# Changing a nanobody against Arabidopsis PI4KG6

The target, from phosphatidylinositol 4-kinase gamma 6 (PI4KG6): GVEPIPVNGGLGGAYYFRDEKGQSVAIVKPTDEEPFAPNNPKGFVGKALGQPGLKPSVRVGETGFREVAAYLLDYDHFANVPPTALVKITHSVFNVNDGMDGNKSREKKKLVSSKIASFQKFVPHDFDASDHGTSSFPVASVHRIGILDIRILNTDRHGGNLLVKKLDDGGVGRFGQVELIPIDHGLCLPETLEDPYFEWIHWPQASIPFSEEELDYIQSLDPVKDCEMLRRELPMIREACLRVLVLCTVFLKEAAVFGLCLAEIGEMMTREFRAGEEEPSELEMLCIEAKRLTTEQDVLSP

The starting nanobody: EVQLVESGGGLVQPGGSLTLSCAASGFTVSEDYLAWYRQAPGKKRELVAGIYSGGSTVYMDSVKGRFTISRDNAKNSVYLQMNSLRAEDTAVYYCAAGYSWDSLFEEGFDYWGQGTLVTVSS

Here is the predicted structure of the unmutated complex.
Amino acid sequence: GVEPIPVNGGLGGAYYFRDEKGQSVAIVKPTDEEPFAPNNPKGFVGKALGQPGLKPSVRVGETGFREVAAYLLDYDHFANVPPTALVKITHSVFNVNDGMDGNKSREKKKLVSSKIASFQKFVPHDFDASDHGTSSFPVASVHRIGILDIRILNTDRHGGNLLVKKLDDGGVGRFGQVELIPIDHGLCLPETLEDPYFEWIHWPQASIPFSEEELDYIQSLDPVKDCEMLRRELPMIREACLRVLVLCTVFLKEAAVFGLCLAEIGEMMTREFRAGEEEPSELEMLCIEAKRLTTEQDVLSP
Amino acid sequence: EVQLVESGGGLVQPGGSLTLSCAASGFTVSEDYLAWYRQAPGKKRELVAGIYSGGSTVYMDSVKGRFTISRDNAKNSVYLQMNSLRAEDTAVYYCAAGYSWDSLFEEGFDYWGQGTLVTVSS
């Protein structure tokens, strides 16, 4: 057999699982090995599961179901998110740190640890976007990924989270067509409107207007059906996360009808730093004004 | 500080019904995870029913169809409706609350009530 290999880099525990030929088939990330989680293998410990994490609006132990949610929301593989599931896996490679906490009633004897983890299909690739010029990326791919990122209010879409697979034999610095594969969705669907990070805002493709196909896709989105599906498939997901999904999807649909391009929509969702303080985004200001105008606020959150 | 206060326990005949209540303070029942556990004399504490943040529920097999967990967000309370009670349901019932979704499976809840005794006997 072939043992899983711990992934170097990143702040949490991650493992490549391989087939009998030694080829990676999946990336596995245990929920209790996230940054600040008790069994983090890289020294970033100190919090309990469910406490505010690296980002205050994303709790420790909850990035795994967010990875799955991003996949489930990617209808028809429109953004090309790799298949992802939340699984329970038993394997001795998983990290267990020493310690007892006040709320656990007893030490469990674990000769082989069983953990809940996200399990994502490994996609062979040549680079990530941080190692590759972006001007050759297909407009449709950038738009499709951006549409997903907006819906889920992705706080972490940088070039390292976009895998690049060449569709011909081109070398470094020479590019034919490429396939983009978005990964690492653990910091999406925050519990409140949060400052997103969309590296694609500055890419030339994001300034090109949406195609008719893309507009049709956006108008077909139904955030009520999205929430019903997520409650069924991921019953642990918090309602606060679902409210963010609804707000961002409604905003995307209205902005696209108004004629805004991907970059303009992303800019309206992004906070700016002014006079030494971070200011609310234009989207946040719209939500504040909408709440002021209503006598009922069960749809809007502060 | 989080407090969980159970009530509603007591003596009941087989086939009878009881409603257990758990009032929470310092904890918002609509946003986090809650459960009822029970512990019979000489046995390990076991999950009876749980409710996720979004309202989905889980039950142990022996109580499915007889017990119902629910919550009232306005009263910040969670309930366990127990119908068709049997002698083997006799136990101290505990309300538990926590911030981690996997607490329901590993008894890893952060906060526990003091318990309320339910006795089922003729």
């Amino acid at each position: 057999g072939v043992e899983p290999i711990p992934v170097n880099g990143g702040l949490g525990g991650a493992y490549y699982f391989r087939d009998e030929k030694g080829q990676s088939v999946a990336i596995v990330k245990p929920t209790d090995e996230e940054p600040f989680a008790p069994n983090n293998p890289k020294g970033f410990v100190g919090k309990a599961l469910g406490q505010p994490g690296l980002k205050p609006s994303v709790r420790v132990g909850e990035t795994g179901f967010r990875e799955v949610a991003a996949y489930l929301l990617d209808y028809d593989h429109f953004a090309n998110v790799p298949p992802t599931a939340l699984v329970k896996i038993t394997h001795s490679v998983f990290n267990v740190n020493d310690g007892m906490d006040g709320n656990k009633s007893r030490e469990k004897k674990k000769l082989v640890s069983s953990k809940i983890a996200s399990f994502q299909k490994f996609v062979p690739h040549d680079f990530d976007a941080s190692d590759h010029g972006t001007s050759s990326f297909p407009v449709a791919s950038v738009h499709r990924i951006g549409i997903l990122d907006i819906r889920i209010l992705n706080t972490d879409r940088h070039g390292g989270n976009l895998l690049v697979k060449k569709l011909d034999d081109g070398g470094v610095g020479r590019f034919g067509q490429v396939e983009l594969i978005p990964i690492d969705h653990g910091l999406c669907l925050p519990e409140t409107l949060e400052d997103p990070y969309f590296e694609w805002i500055h890419w030339p493709q994001a300034s090109i207007p949406f195609s008719e196909e893309e507009l049709d896709y956006i108008q077909s989105l139904d955030p009520v059906k999205d929430c019903e599906m997520l409650r069924r498939e991921l019953p642990m997901i918090r309602e606060a996360c679902l409210r963010v999904l609804v707000l961002c999807t409604v905003f995307l649909k209205e902005a696209a009808v108004f004629g805004l391009c991907l970059a303009e929509i992303g800019e309206m969702m992004t906070r700016e730093f002014r006079a030494g303080e971070e200011e609310p985004s234009e989207l946040e200001m719209l939500c504040i004004e909408a709440k002021r105008l209503t006598t009922e606020q069960d749809v809007l959150s502060p | 500080e989080v407090q969980l206060v159970e009530s509603g326990g007591g003596l009941v005949q087989p086939g009878g019904s009881l409603t257990l209540s758990c009032a929470a303070s310092g904890f918002t029942v609509s946003e986090d995870y809650l459960a009822w556990y029970r512990q019979a004399p000489g046995k390990k504490r076991e999950l009876v029913a749980g409710i996720y943040s979004g309202g989905s529920t889980v039950y142990m097999d022996s109580v499915k169809g007889r017990f119902t967990i629910s919550r009232d967000n306005a009263k910040n309370s969670v309930y366990l409706q127990m119908n068709s009670l049997r002698a083997e349901d006799t136990a101290v019932y505990y309300c538990a609350a926590g911030y981690s979704w996997d607490s329901l499976f590993e008894e890893g809840f952060d906060y526990w009530g003091q318990g309320t005794l339910v006795t089922v006997s003729s």

The target site includes a strand bearing Lys115 and Ile116, a loop from Pro235 to Arg238, and further loop residues such as Thr31 and Arg59. Numbering is sequential along each chain, without an antibody scheme, and every changed residue is the nanobody's. All structures and binding outcomes here are computed, not measured.

## Phenylalanine in place of Tyr52, tyrosine in place of Phe105

The starting design has no reliable pose, so neither residue has known partners. What should these changes do to engagement? Probably nothing: the prediction stays equally poor, and both are dropped.

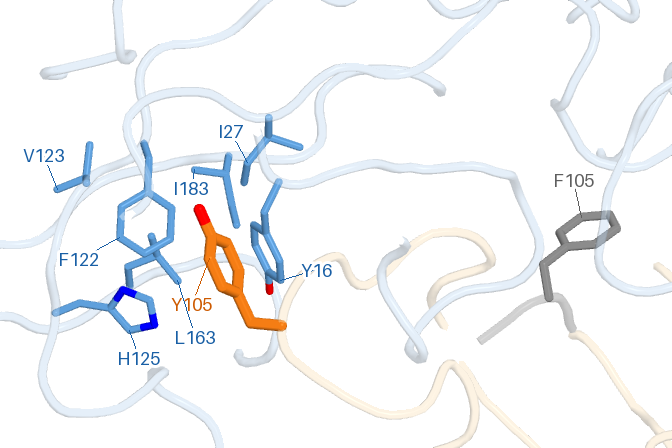
Tyrosine (orange) in place of Phe105 (gray), with target Tyr16, Phe122 and His125 (blue), old binder overlaid on the new pose. Throughout, dashed lines are the polar contacts of just the one model drawn; the text follows the consensus of the predictions, so the two can differ.

## Glutamate in place of Tyr52, valine in place of Trp101

Is a design without these aromatic rings, in CDR2 and CDR3, predicted to bind better? No, just as poorly, again without a dependable pose. The starting design stays.

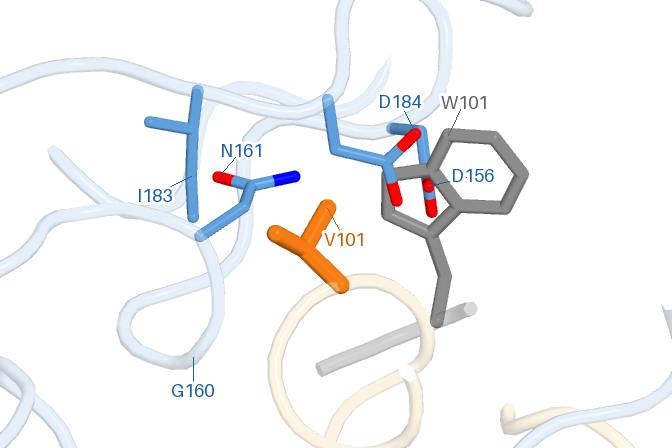
Valine in place of Trp101, overlaid, with target Asn161 and Ile183.

## Glutamine in place of Asp102, tyrosine in place of Phe105

Neither CDR3 residue has assignable contacts. Would you expect these changes to help? No, predicted engagement seems equally poor and the pose stays uncertain. This nevertheless becomes the best design so far.

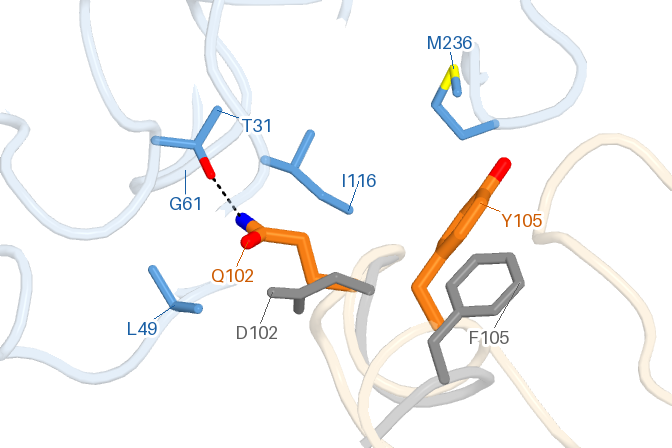
Glutamine and tyrosine in place of Asp102 and Phe105, with target Thr31 and Ile116.

## Aspartate in place of Ser53, serine in place of Gly54, aspartate in place of Gln102

These positions also lack defined partners. How should engagement respond? Probably not at all. The binder still cannot be placed reliably, and the changes are discarded.

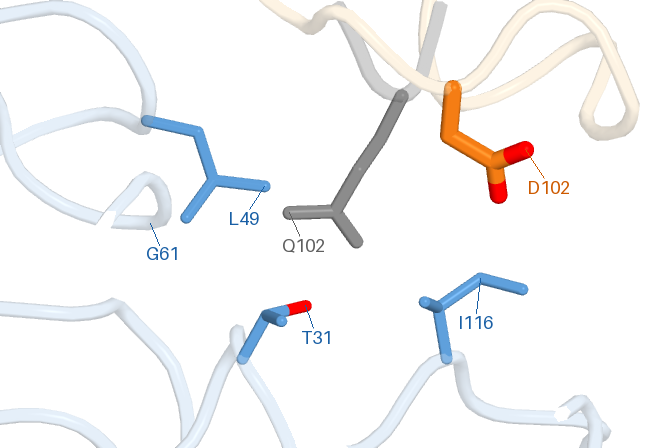
Aspartate in place of Gln102, with target Thr31 and Ile116.

## Threonine in place of Gln102

Gln102 has no established contacts. Is the threonine design predicted to bind better? Yes, and it is kept. A credible pose emerges, with Thr102 against target Thr31 and Ile116. Its short, branched side chain, bearing a methyl and a hydroxyl, may suit this partly nonpolar spot better than long glutamine or charged aspartate.

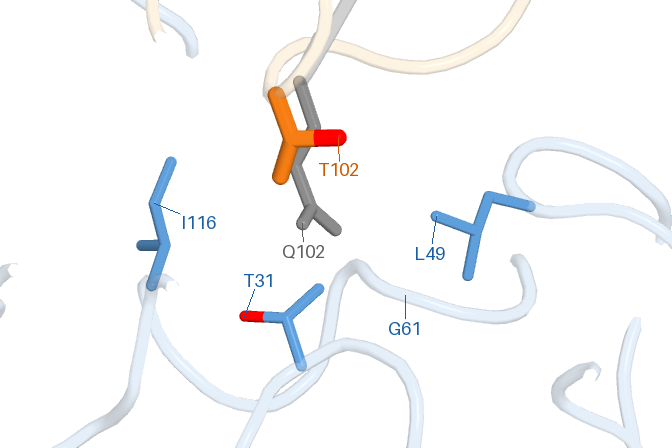
Threonine in place of Gln102, with target Thr31 and Ile116.

## Phenylalanine in place of Val29, aspartate in place of Thr102

Val29 in CDR1 makes no lasting contact, while Thr102 meets target Thr31 and Ile116. Would you expect this pair to help? No, it should hinder engagement, and it is dropped. The pose becomes uncertain. A charge beside Ile116 may be costly, though Phe29 could contribute.

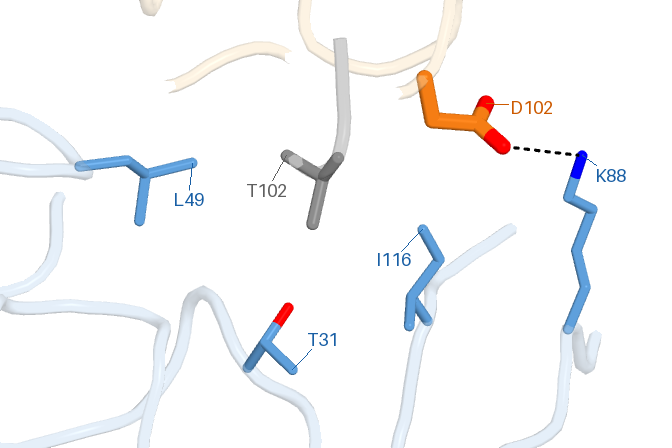
Aspartate in place of Thr102, with target Thr31, Lys88 and Ile116.

## Glutamate in place of Ser56, tyrosine in place of Val58, isoleucine in place of Thr102

Ser56 rests on target Pro235, Val58 has no steady partner, and Thr102 touches target Thr31 and Ile116. What happens to engagement? It probably becomes far weaker, so the changes are rejected. No reliable pose remains. Isoleucine may be too bulky, but either CDR2 change could be responsible.

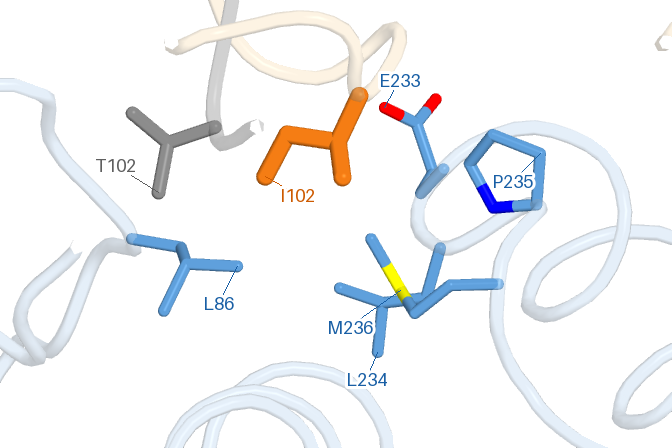
Isoleucine in place of Thr102, overlaid, with target Leu86 and Met236.

## Threonine in place of Val58, alanine in place of Met60, tyrosine in place of Glu106

Val58 and framework Met60 lack steady contacts; Glu106 lies against target Ile116. Is this design predicted to bind better? Yes, and it becomes the best design so far. Tyr106 packs against target Lys115 and Ile116 and hydrogen-bonds to the Ile116 backbone. The ring plausibly covers this strand better, although the other changes, still without contacts, may share the credit.

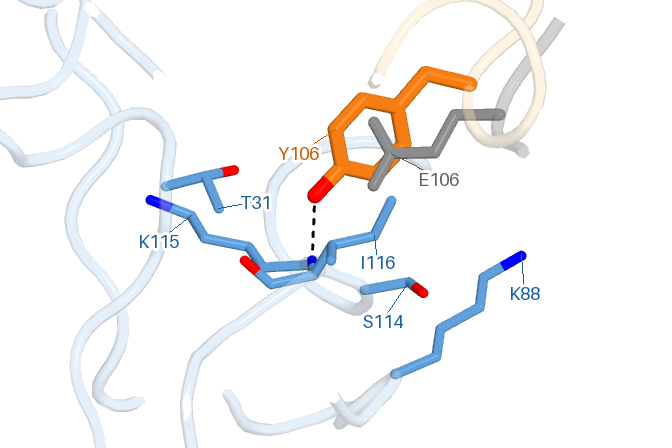
Tyrosine in place of Glu106, with target Lys115 and Ile116.

## Arginine in place of Tyr33, leucine in place of Tyr52, phenylalanine in place of Tyr105

Tyr33 touches target Met236 and Arg238 and hydrogen-bonds to the Met236 backbone. Tyr52 covers target Pro235 and Met236, and Tyr105 meets target Ile116. Would you expect replacing them to help? No, it should greatly hinder engagement, so the tyrosines stay. The pose is no longer dependable, perhaps because ring packing is lost and Arg33 repels target Arg238.

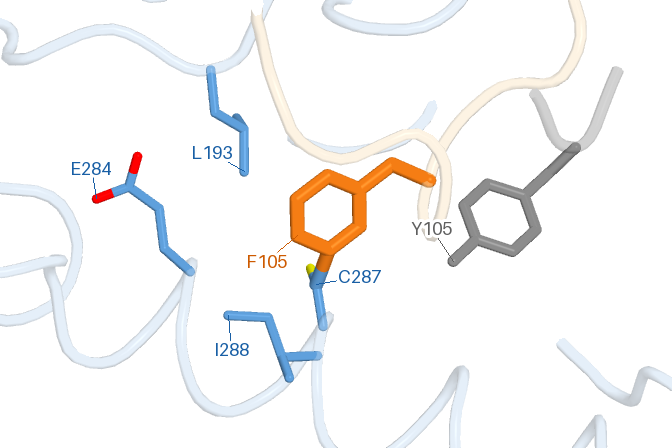
Phenylalanine in place of Tyr105, overlaid, with target Leu193 and Ile288.

## Tyrosine in place of Glu31, phenylalanine in place of Tyr52, tyrosine in place of Ser53

Glu31's backbone hydrogen-bonds to target Arg238, Tyr52 covers target Pro235 and Met236, and Ser53 grazes that loop. What consequence do you predict? Probably far weaker engagement, and nothing is kept. The binder loses its defined placement. Crowding at position 53 is one possible, unisolated cause.

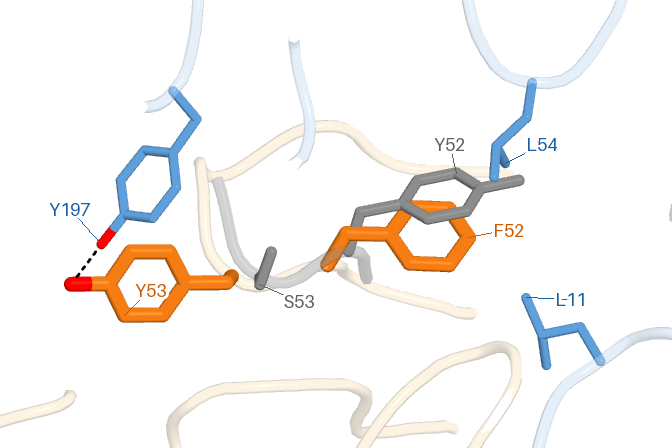
Phenylalanine and tyrosine in place of Tyr52 and Ser53, overlaid, with target Leu54 and Tyr197.

## Valine in place of Thr58, methionine in place of Ala60, phenylalanine in place of Leu104

None of these residues consistently touches the target. Is this design predicted to bind better? Yes, and all three changes carry forward. Tyr106 gains a hydrogen bond to target Thr31, but the new residues have no steady contacts to explain the improvement.

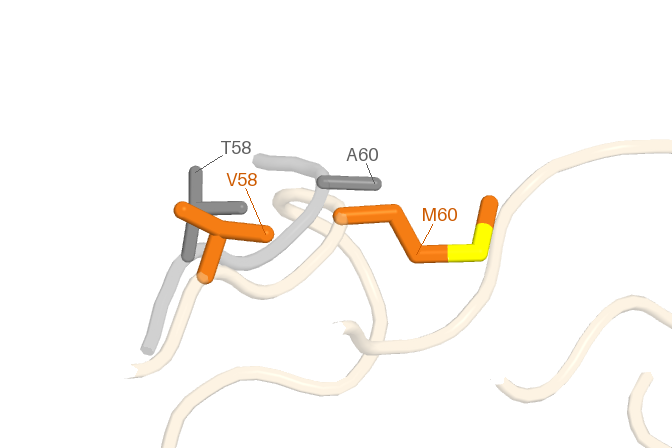
Valine and methionine in place of Thr58 and Ala60, with no target residue near enough to draw.

## Tyrosine in place of Asp32, threonine in place of Gly108

Asp32 forms salt bridges with target Arg59 and Arg238; Gly108 has no regular partner. Would you expect these changes to help? No, they should hinder engagement slightly, and are dropped. Neither new residue holds a contact, and Tyr106's bond to target Thr31 disappears. Lost charge pairing may explain the small cost.

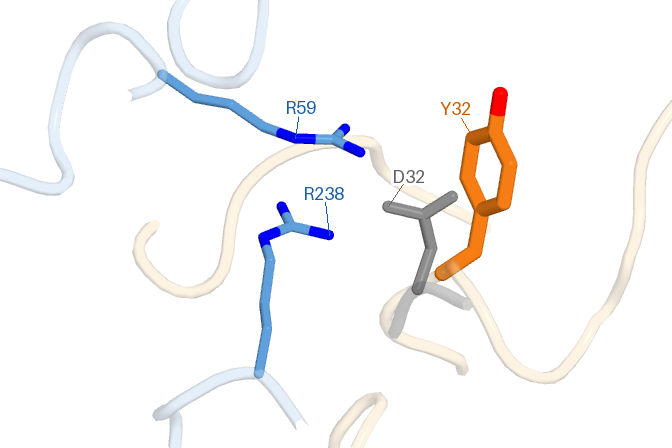
Tyrosine in place of Asp32, with target Arg59 and Arg238.

## Aspartate in place of Glu31, asparagine in place of Asp32, leucine in place of Phe104

Glu31's backbone bonds to target Arg238, Asp32 pairs with target Arg59 and Arg238, and Phe104 lacks steady contacts. How should engagement respond? Probably with little change, and the best design so far stands.

Asp31 keeps the backbone bond, while Asn32 only brushes the arginines. Trp101 loses target Leu86, and Tyr106 its bond to target Thr31. New contacts may compensate: Ser53 hydrogen-bonds to the target backbone at Met236 and Ile237, and Glu107 forms a salt bridge with target Lys110.

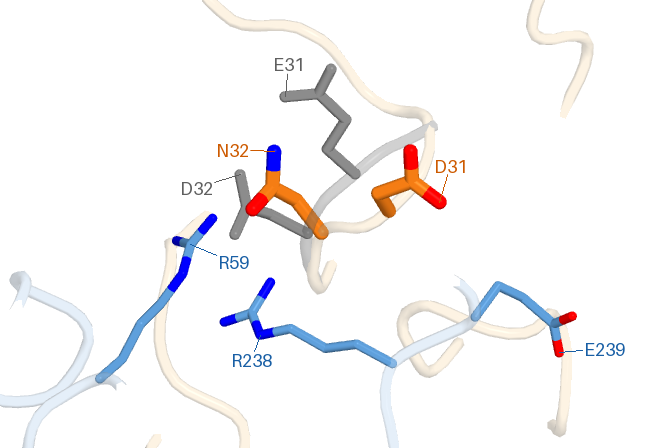
Aspartate and asparagine in place of Glu31 and Asp32, with target Arg59 and Arg238.

## Isoleucine in place of Ser56, leucine in place of Tyr106, asparagine in place of Asp110

Ser56 touches target Pro235, Tyr106 engages target Thr31, Lys115 and Ile116, and Asp110 has no lasting contact. Is this design predicted to bind better? No, far worse, and it is discarded. The pose becomes unreliable. Leucine lacks tyrosine's ring and hydroxyl, which may matter, but so may the other changes.

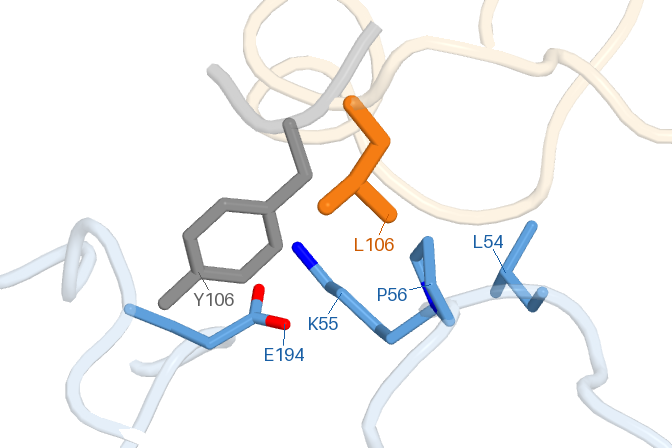
Leucine in place of Tyr106, overlaid, with target Leu54 and Pro56.

## What this target wants

The best design overall: EVQLVESGGGLVQPGGSLTLSCAASGFTVSEDYLAWYRQAPGKKRELVAGIYSGGSTVYMDSVKGRFTISRDNAKNSVYLQMNSLRAEDTAVYYCAAGYSWTSFYYEGFDYWGQGTLVTVSS

It differs from the start by Thr102, Phe104, Tyr105 and Tyr106. Its predicted binding is far better, with moderate confidence in the interface.

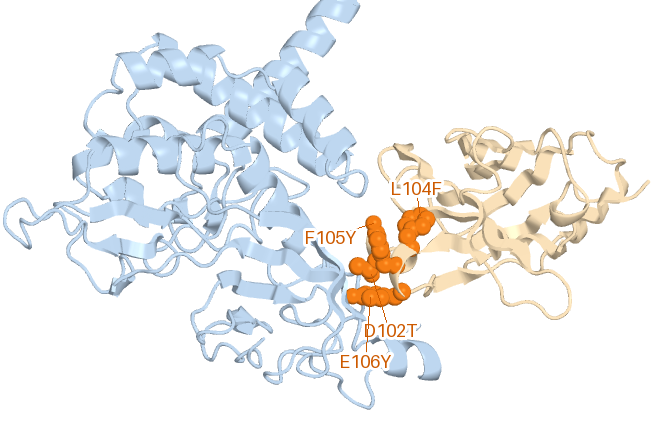
The final complex, target pale blue and binder pale orange, with changed side chains as orange spheres.

The predictions favor an aromatic CDR3 around target Ile116: Trp101, which also reaches target Phe65, Leu86 and Met236, then Tyr105 and a hydrogen-bonding Tyr106. Position 102 does best with compact, neutral threonine, the only change tested alone. Nearby, Tyr99 and Ser100 rest on target Gly50 and Leu49.

Along the target's Pro235 to Arg238 loop, they favor keeping the rings of Tyr33 and Tyr52 and small serines at 53 and 56. Position 31 binds through its backbone, and an acid at 32 suits the target arginines but appears dispensable. They discourage aspartate or isoleucine at 102, larger residues at 53 or 56, and replacing the interface tyrosines, though these warnings all rest on combined changes.